# Mutational analysis of a minibinder against translation initiation factor IF-1

The target was translation initiation factor IF-1 from Actinomycetota.

Target sequence: MSNDDYIKASGTVLQVMGNATFKVEVEGGLEVMAKAAGRMRRGRKIRILPGDKVEVEVSTYDPTKGRIVWRYR

Starting binder sequence: SERARYAIKGARLDARILRKRGVKGAHIIDRQLRHVRRLHRRGRKLSRRKLRKYRRQLKRIERRAPPNMRRVVRVFARTLEVLSQ

Here is the predicted structure of the unmutated complex.
Amino acid sequence: MSNDDYIKASGTVLQVMGNATFKVEVEGGLEVMAKAAGRMRRGRKIRILPGDKVEVEVSTYDPTKGRIVWRYR
Amino acid sequence: SERARYAIKGARLDARILRKRGVKGAHIIDRQLRHVRRLHRRGRKLSRRKLRKYRRQLKRIERRAPPNMRRVVRVFARTLEVLSQ
């Protein structure tokens, strides 16, 4: 999977699913299941909670899937 | 408005996904989006007649789309409805 297979978009976390997986509503209403990137979990208790604004990479191959790459303050 | 801005951002994402995946009819979706964005800039909304036409076009695109893209077409269609309200 290359970077060409992903599109960055902003979204809001709807639900914590466990195992670093989150349901995110991307702007416009597309829902994706997104895993948090490893760097967001490096030894610190940085929690992603419902309502948090995040940046996700949405798979164009399977747009139900994505990765959370940033959490906005 | 903030709701309209949110909806337009989402519609642009949907259109980009569909074009990147080569979905047949993505150029029609681009044309629909350009029209709706133009109306929004002028403070106007898509007419009911035009919405019905666009929805028919989107139904045809959805039917021919790969299964994993059909939801993206449906979300785009819902966004047009929101922007026409």

All structures and effects described here were computed by structure prediction, and none was measured in a binding experiment.

## 1. R37->E

Binder R37, in helix 2, had no persistent contact with the target. Predicted binding was improved when it became glutamate, and the mutation entered the parent sequence. E37 did not engage the target either. Elsewhere, binder Y6 gained a hydrogen bond to target E25, and binder K20 lost its packing against target I7. The charge reversal may have acted indirectly, but the contacts did not show how.

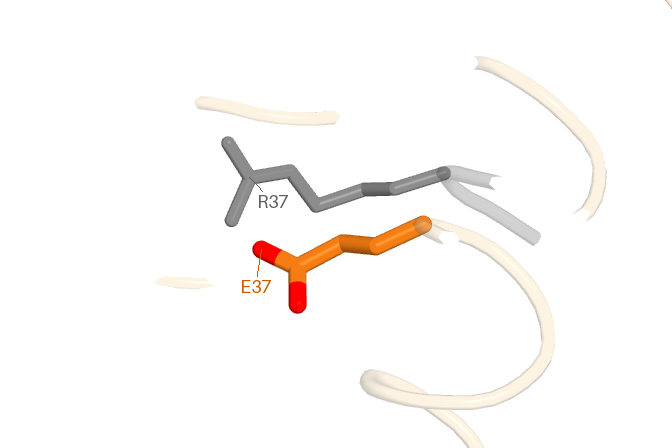
R37->E, with the old side chain in gray and the new one in orange; target residues, blue in close-ups, are too distant to appear here. Here and below, any dashes link polar atoms that lie close in one sampled model; the text goes by what most predictions agree on, which may be fewer bonds.

## 2. Y6->L and G10->R

In helix 1, binder Y6 hydrogen-bonded to target E25 and lay against E27 and G28, which binder G10 only grazed. The pair was strongly disfavored by the calculation and was discarded. The binder could no longer be placed reliably on the target. Leucine lacks the tyrosine hydroxyl, and arginine may have crowded the target loop, but these effects could not be separated.

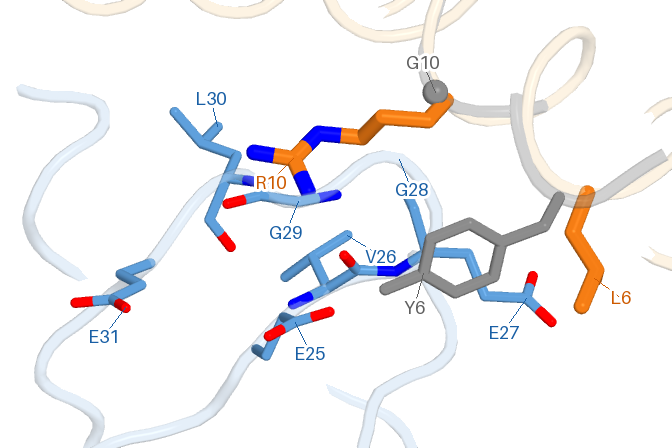
Y6->L and G10->R, superimposed on the parent pose beside target residues E25 to E31.

## 3. G10->P and R21->Q

Binder G10 lay at the fringe of target E27 and G28, while binder R21, further along helix 1, rested against target T60 and Y61. Predicted affinity was much lower with both replaced, so the parent sequence stood. No dependable model of the complex emerged. Proline lacks the backbone NH that helical hydrogen bonding requires and may have distorted helix 1, although this design alone could not implicate either mutation.

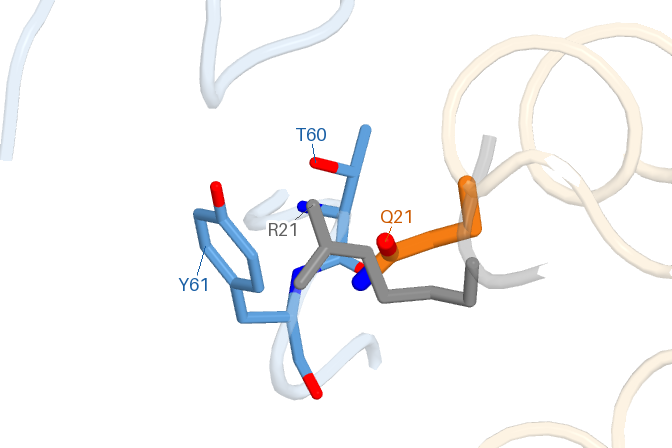
R21->Q, shown with target T60 and Y61.

## 4. I17->W and R21->I

Binder I17 and R21, one helical turn apart, both touched target T60, and R21 also reached target Y61. The combination was predicted to be highly damaging and was dropped. The binding geometry became uncertain. A bulky indole might not have fitted at position 17, or isoleucine might have lacked the reach and polarity needed at position 21.

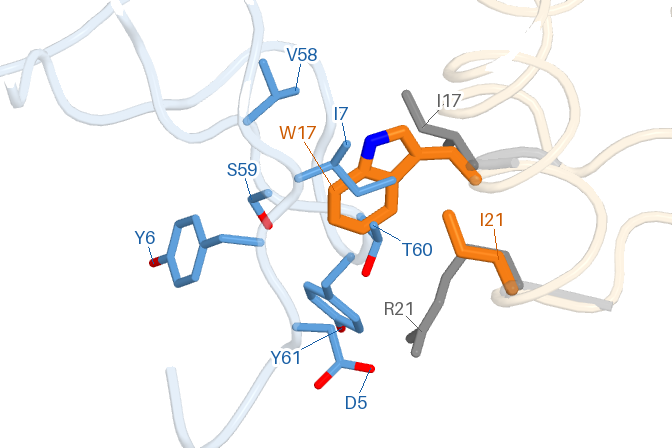
I17->W and R21->I, overlaid on the parent pose with target D5 to I7 and V58 to Y61.

## 5. D14->N and R21->L

Binder D14, in helix 1, made marginal contact with target L30, and binder R21 leaned on target T60 and Y61. Predicted binding was sharply reduced, and neither mutation was kept. The model gave no trustworthy placement from which to read contacts. Each mutation removed a charge, and leucine also removed side-chain hydrogen-bonding capacity, so either could have contributed.

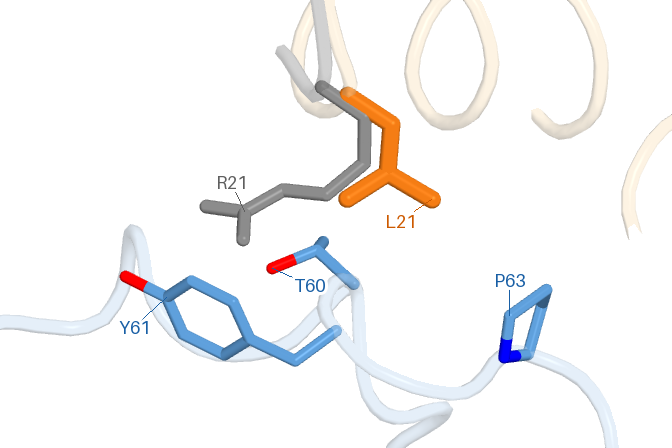
R21->L, shown with target T60, Y61 and P63.

## 6. I17->A

Binder I17 packed against target T60. Its truncation to alanine was strongly disfavored by the calculation, and isoleucine was retained. No well-defined complex was obtained. Alanine generally suits helices, so the likelier cause was the loss of nonpolar bulk against the target. This single mutation suggested that position 17 mattered more than its modest contact implied.

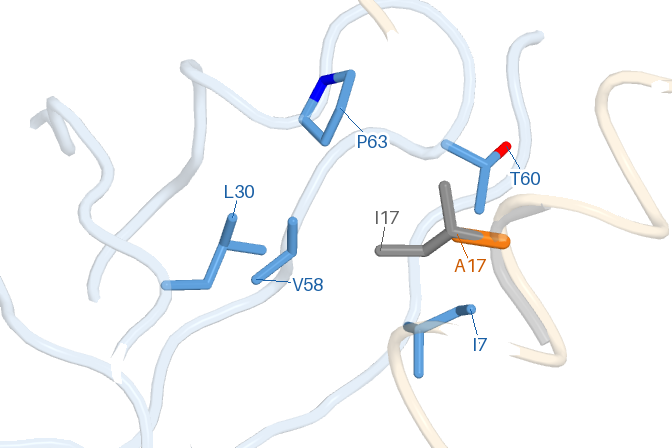
I17->A, placed on the parent pose among target I7, L30, V58, T60 and P63.

## 7. R21->Q

Binder R21, which contacted target T60 and Y61, was changed to glutamine alone. Predicted binding was essentially unchanged, and the parent sequence kept arginine. Q21 still lay against target T60 and formed a hydrogen bond to its backbone, which may have offset the lost contact with Y61. This tolerance pointed to G10->P, alone or in combination, as the probable source of the damage in design 3.

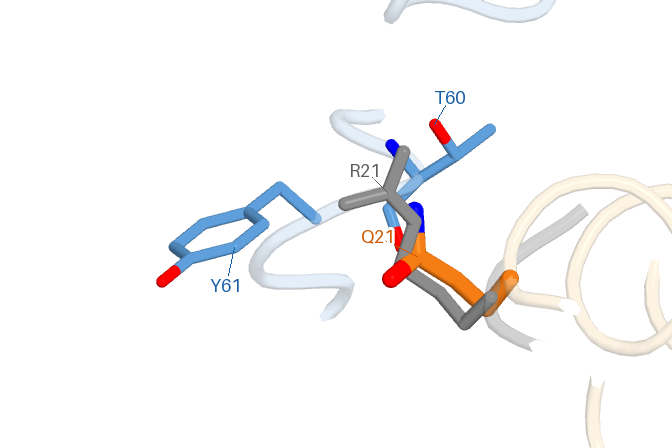
R21->Q beside target T60 and Y61.

## 8. R16->I and I17->V

In helix 1, binder R16 rested on target I7, and binder I17 on target T60. The double mutant had far lower predicted affinity and was set aside. Its position on the target was unresolved. Valine may have removed needed bulk, as alanine appeared to, but the loss of the long R16 side chain was also a possible cause.

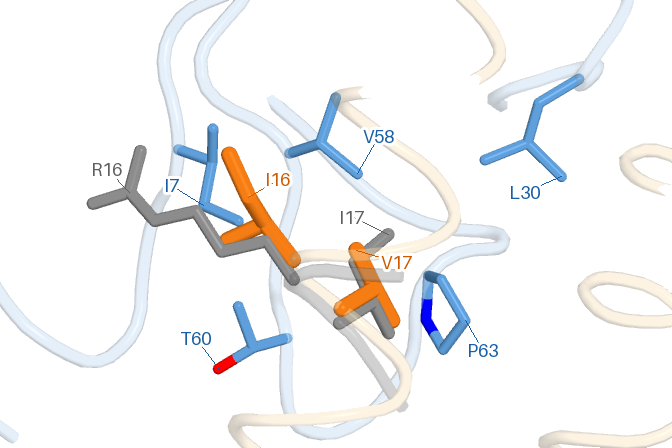
R16->I and I17->V, shown with target I7, L30, V58, T60 and P63.

## 9. R21->K

Lysine replaced binder R21, the neighbor of target T60 and Y61. The mutation was predicted to be severely damaging and was not adopted. No reliable bound arrangement was found. Because neutral glutamine had been tolerated, positive charge appeared neither necessary nor sufficient here. Arginine and glutamine both end in planar hydrogen-bonding groups, which may suit this target loop better than the amine of lysine.

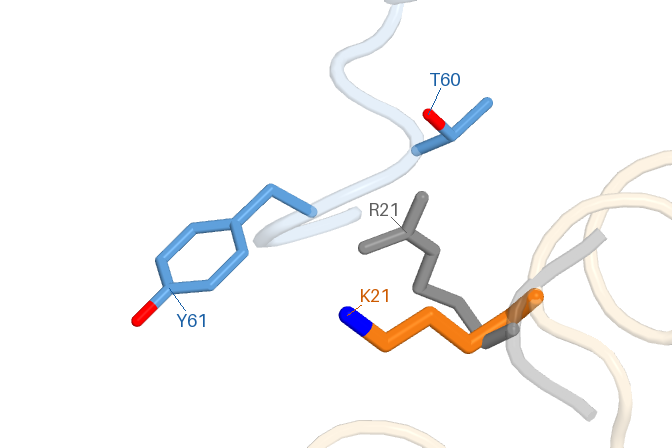
R21->K beside target T60 and Y61.

## 10. D14->Y

Binder D14 only brushed target L30. With tyrosine in its place, predicted binding was greatly improved, and this design became the parent sequence. Y14 packed against target G28 and L30 and hydrogen-bonded to the backbone of E27, G29 and L30. Glycines leave a loop's main chain accessible, so the ring probably covered surface that the short aspartate could not, while delivering its hydroxyl to exposed peptide groups.

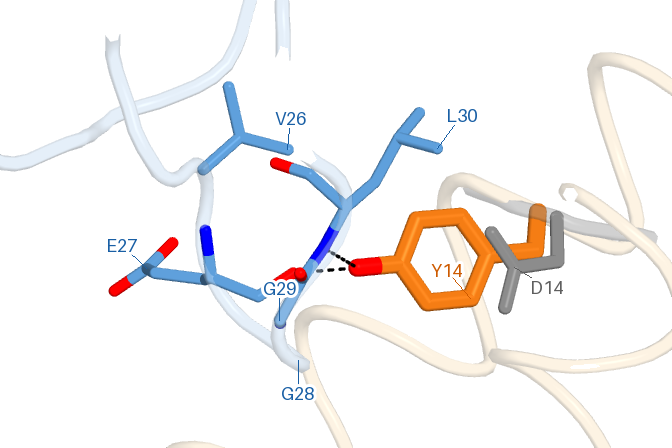
D14->Y, shown with target residues V26 to L30.

## 11. K9->R and Y14->K

In helix 1, binder K9 lay against target E27 and formed a salt bridge with it, while binder Y14 engaged the target segment from E27 to L30. The calculation strongly disfavored the pair, and the parent sequence was retained.

R9 preserved the salt bridge but not the packing, and K14 made only a hydrogen bond to the backbone of target G28. Binder Y6 also lost its hydrogen bonds to target E25 and V26, and binder R71 lost contact with target L30. Removal of the Y14 ring was the likelier cause, though it was not tested separately.

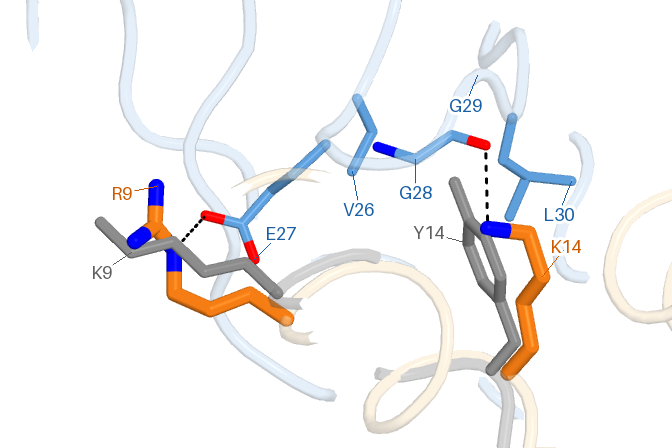
K9->R and Y14->K, shown with target residues V26 to L30.

## 12. V75->M

Binder V75, in helix 4, touched target L30. Methionine was predicted to be advantageous and was carried forward. M75 maintained the contact with target L30 and extended it to G29. Its longer, flexible side chain probably covered more of this uncharged patch than the short, branched valine could.

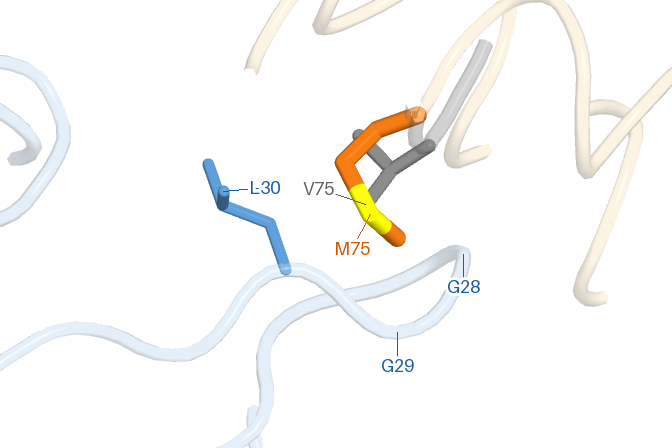
V75->M beside target G28, G29 and L30.

## 13. Y6->K

Binder Y6 hydrogen-bonded to target E25 and the backbone of V26, and lay across E27 and G28. Predicted affinity was lower with lysine, so tyrosine stayed. K6 made only glancing contact with target G28 and formed no salt bridge with the nearby glutamates. Complementary charge apparently did not compensate for the loss of the ring and hydroxyl.

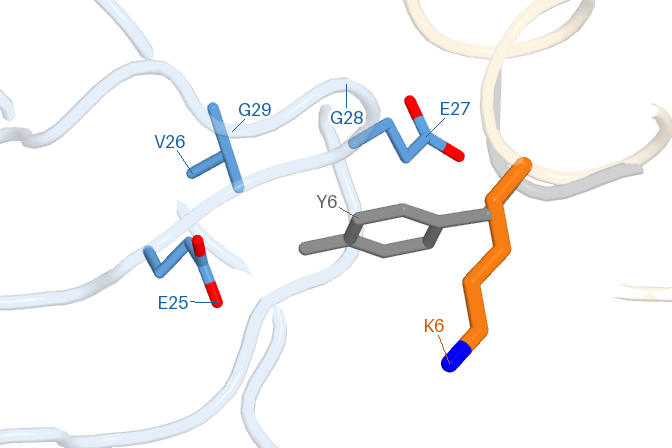
Y6->K, shown with target residues E25 to G29.

## 14. M75->Y

Binder M75 covered target G29 and L30. Tyrosine was predicted to be tolerated, with no clear gain, and methionine remained in the parent sequence. Y75 contacted the same target residues and added no hydrogen bond. The position seemed to depend more on reach than on a particular side-chain shape.

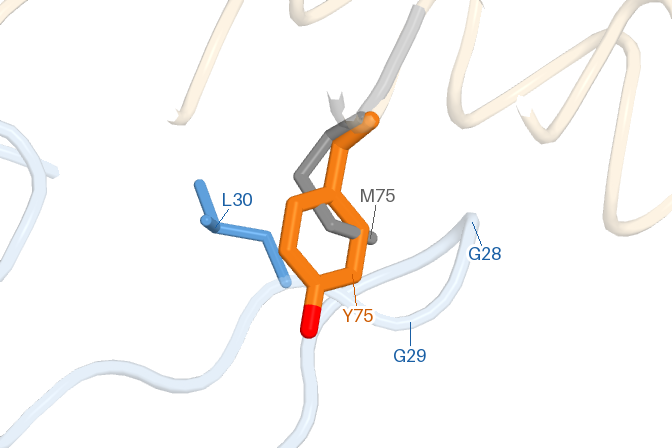
M75->Y beside target G28, G29 and L30.

## 15. K9->Q

Binder K9 met target E27 through both packing and a salt bridge. Glutamine left predicted binding about unchanged and was not carried forward. Q9 retained the packing without the ion pair. Binder R21 exchanged packing against target T60 for a hydrogen bond to its backbone, while binder L13 and I17 lost contact with target I7 and P63, respectively. The salt bridge probably contributed little, as is common where water competes for charged groups.

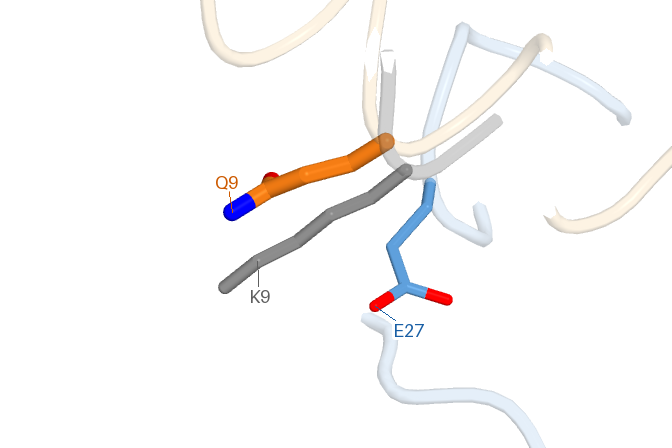
K9->Q beside target E27.

## 16. Y6->R

Arginine replaced binder Y6, which had hydrogen-bonded to target E25 and V26 and rested on E27 and G28. Predicted binding was reduced, and the mutation was discarded. R6 merely skimmed target E27 and G28, and binder L13 lost its packing against target V26. Together with the lysine result, this suggested that the site preferred tyrosine's flat ring and hydroxyl to a flexible cation, despite its acidic residues.

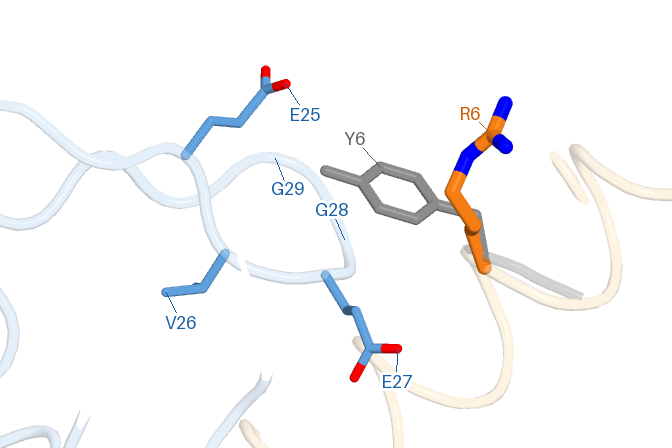
Y6->R, shown with target residues E25 to G29.

## 17. K20->R and R71->V

Binder K20, in helix 1, formed a salt bridge with target D4, hydrogen-bonded to its backbone, and touched target I7 and T60. Binder R71, in helix 4, lay against target L30. The pair was favored by the calculation, and both mutations joined the parent sequence.

R20 kept the backbone hydrogen bond and the packing but not the salt bridge, and V71 still contacted target L30. Binder L13 and I17 lost contact with target I7 and P63, respectively. These changes did not explain the gain. A compact nonpolar valine may have suited target L30, but neither mutation could be credited individually.

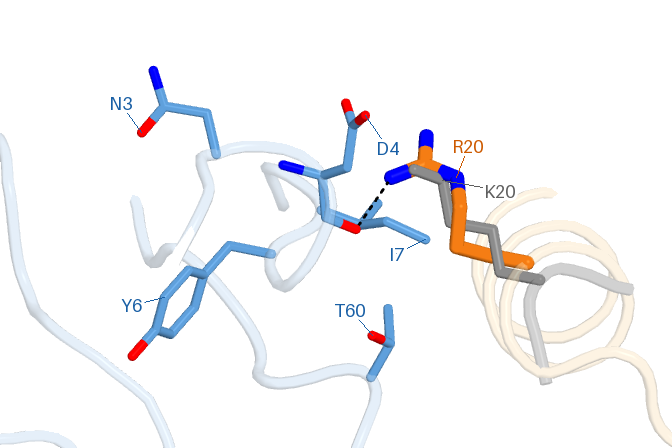
K20->R, shown with target N3, D4, Y6, I7 and T60.

## 18. M75->R

Binder M75 sat against target G29 and L30. With arginine, predicted binding was effectively unchanged, and the parent sequence stood. R75 preserved that packing and added a hydrogen bond to the backbone of target G28. Binder K9 gained a salt bridge with target E27, and binder L13 and I17 recovered their contacts with target I7 and P63. These additions brought no clear benefit, possibly because partly burying a charge offset them. Arginine's aliphatic stem probably stood in for methionine.

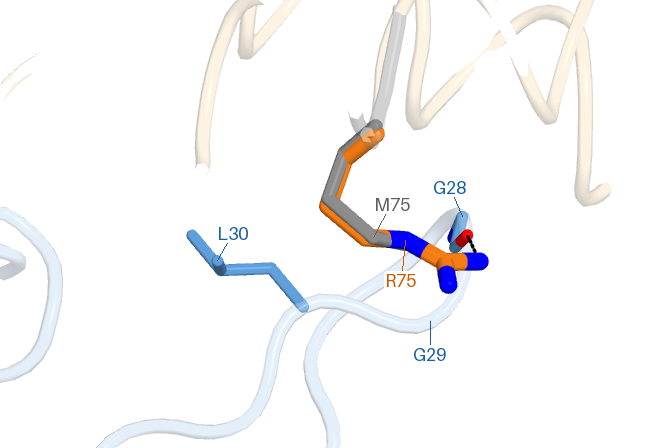
M75->R beside target G28, G29 and L30.

## Final design and interface requirements

Design 17 was the best overall, with much higher predicted affinity than the starting binder. It carried D14->Y, K20->R, R37->E, R71->V and V75->M.

Final binder sequence: SERARYAIKGARLYARILRRRGVKGAHIIDRQLRHVERLHRRGRKLSRRKLRKYRRQLKRIERRAPPNMRVVVRMFARTLEVLSQ

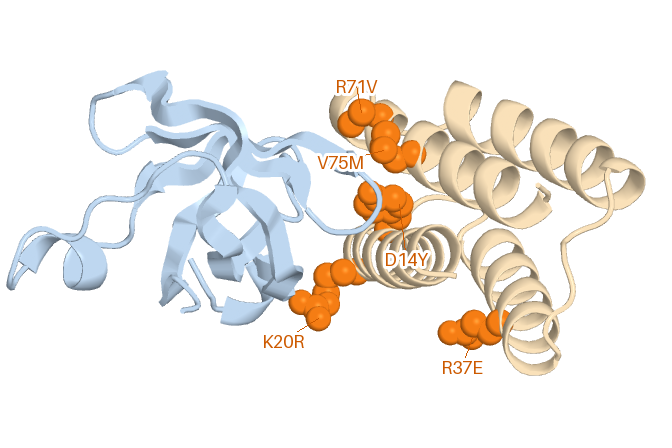
The final complex, with the target in pale blue, the binder in pale orange, and side chains that differ from the start as orange spheres.

The predictions favored a binder that used helices 1 and 4 to combine close packing with hydrogen bonds to the target backbone. The clearest preference was for tyrosine at binder positions 6 and 14, engaging the target segment from E25 to L30. Along helix 1, the favored design placed L13 against target A9 and V26, R16 and I17 against target I7, and R20 at the backbone of target D4. Binder position 21, beside target T60 and Y61, accepted arginine or glutamine, and position 9 accepted lysine or glutamine.

In helix 4, the predictions favored a side chain at position 75 long enough to reach target G29 as well as L30, with methionine, tyrosine and arginine performing similarly. Binder V71 also met target L30. Binder M69 and V72 covered target P63, and binder N68 hydrogen-bonded to the backbone of target Y61, although these positions were never varied. Away from the interface, glutamate was preferred to arginine at binder position 37.

The predictions argued against lysine or arginine at binder position 6, alanine at 17 and lysine at 21. Replacing binder G10 and placing lysine at 14 also appeared unfavorable, although that evidence came only from paired mutations.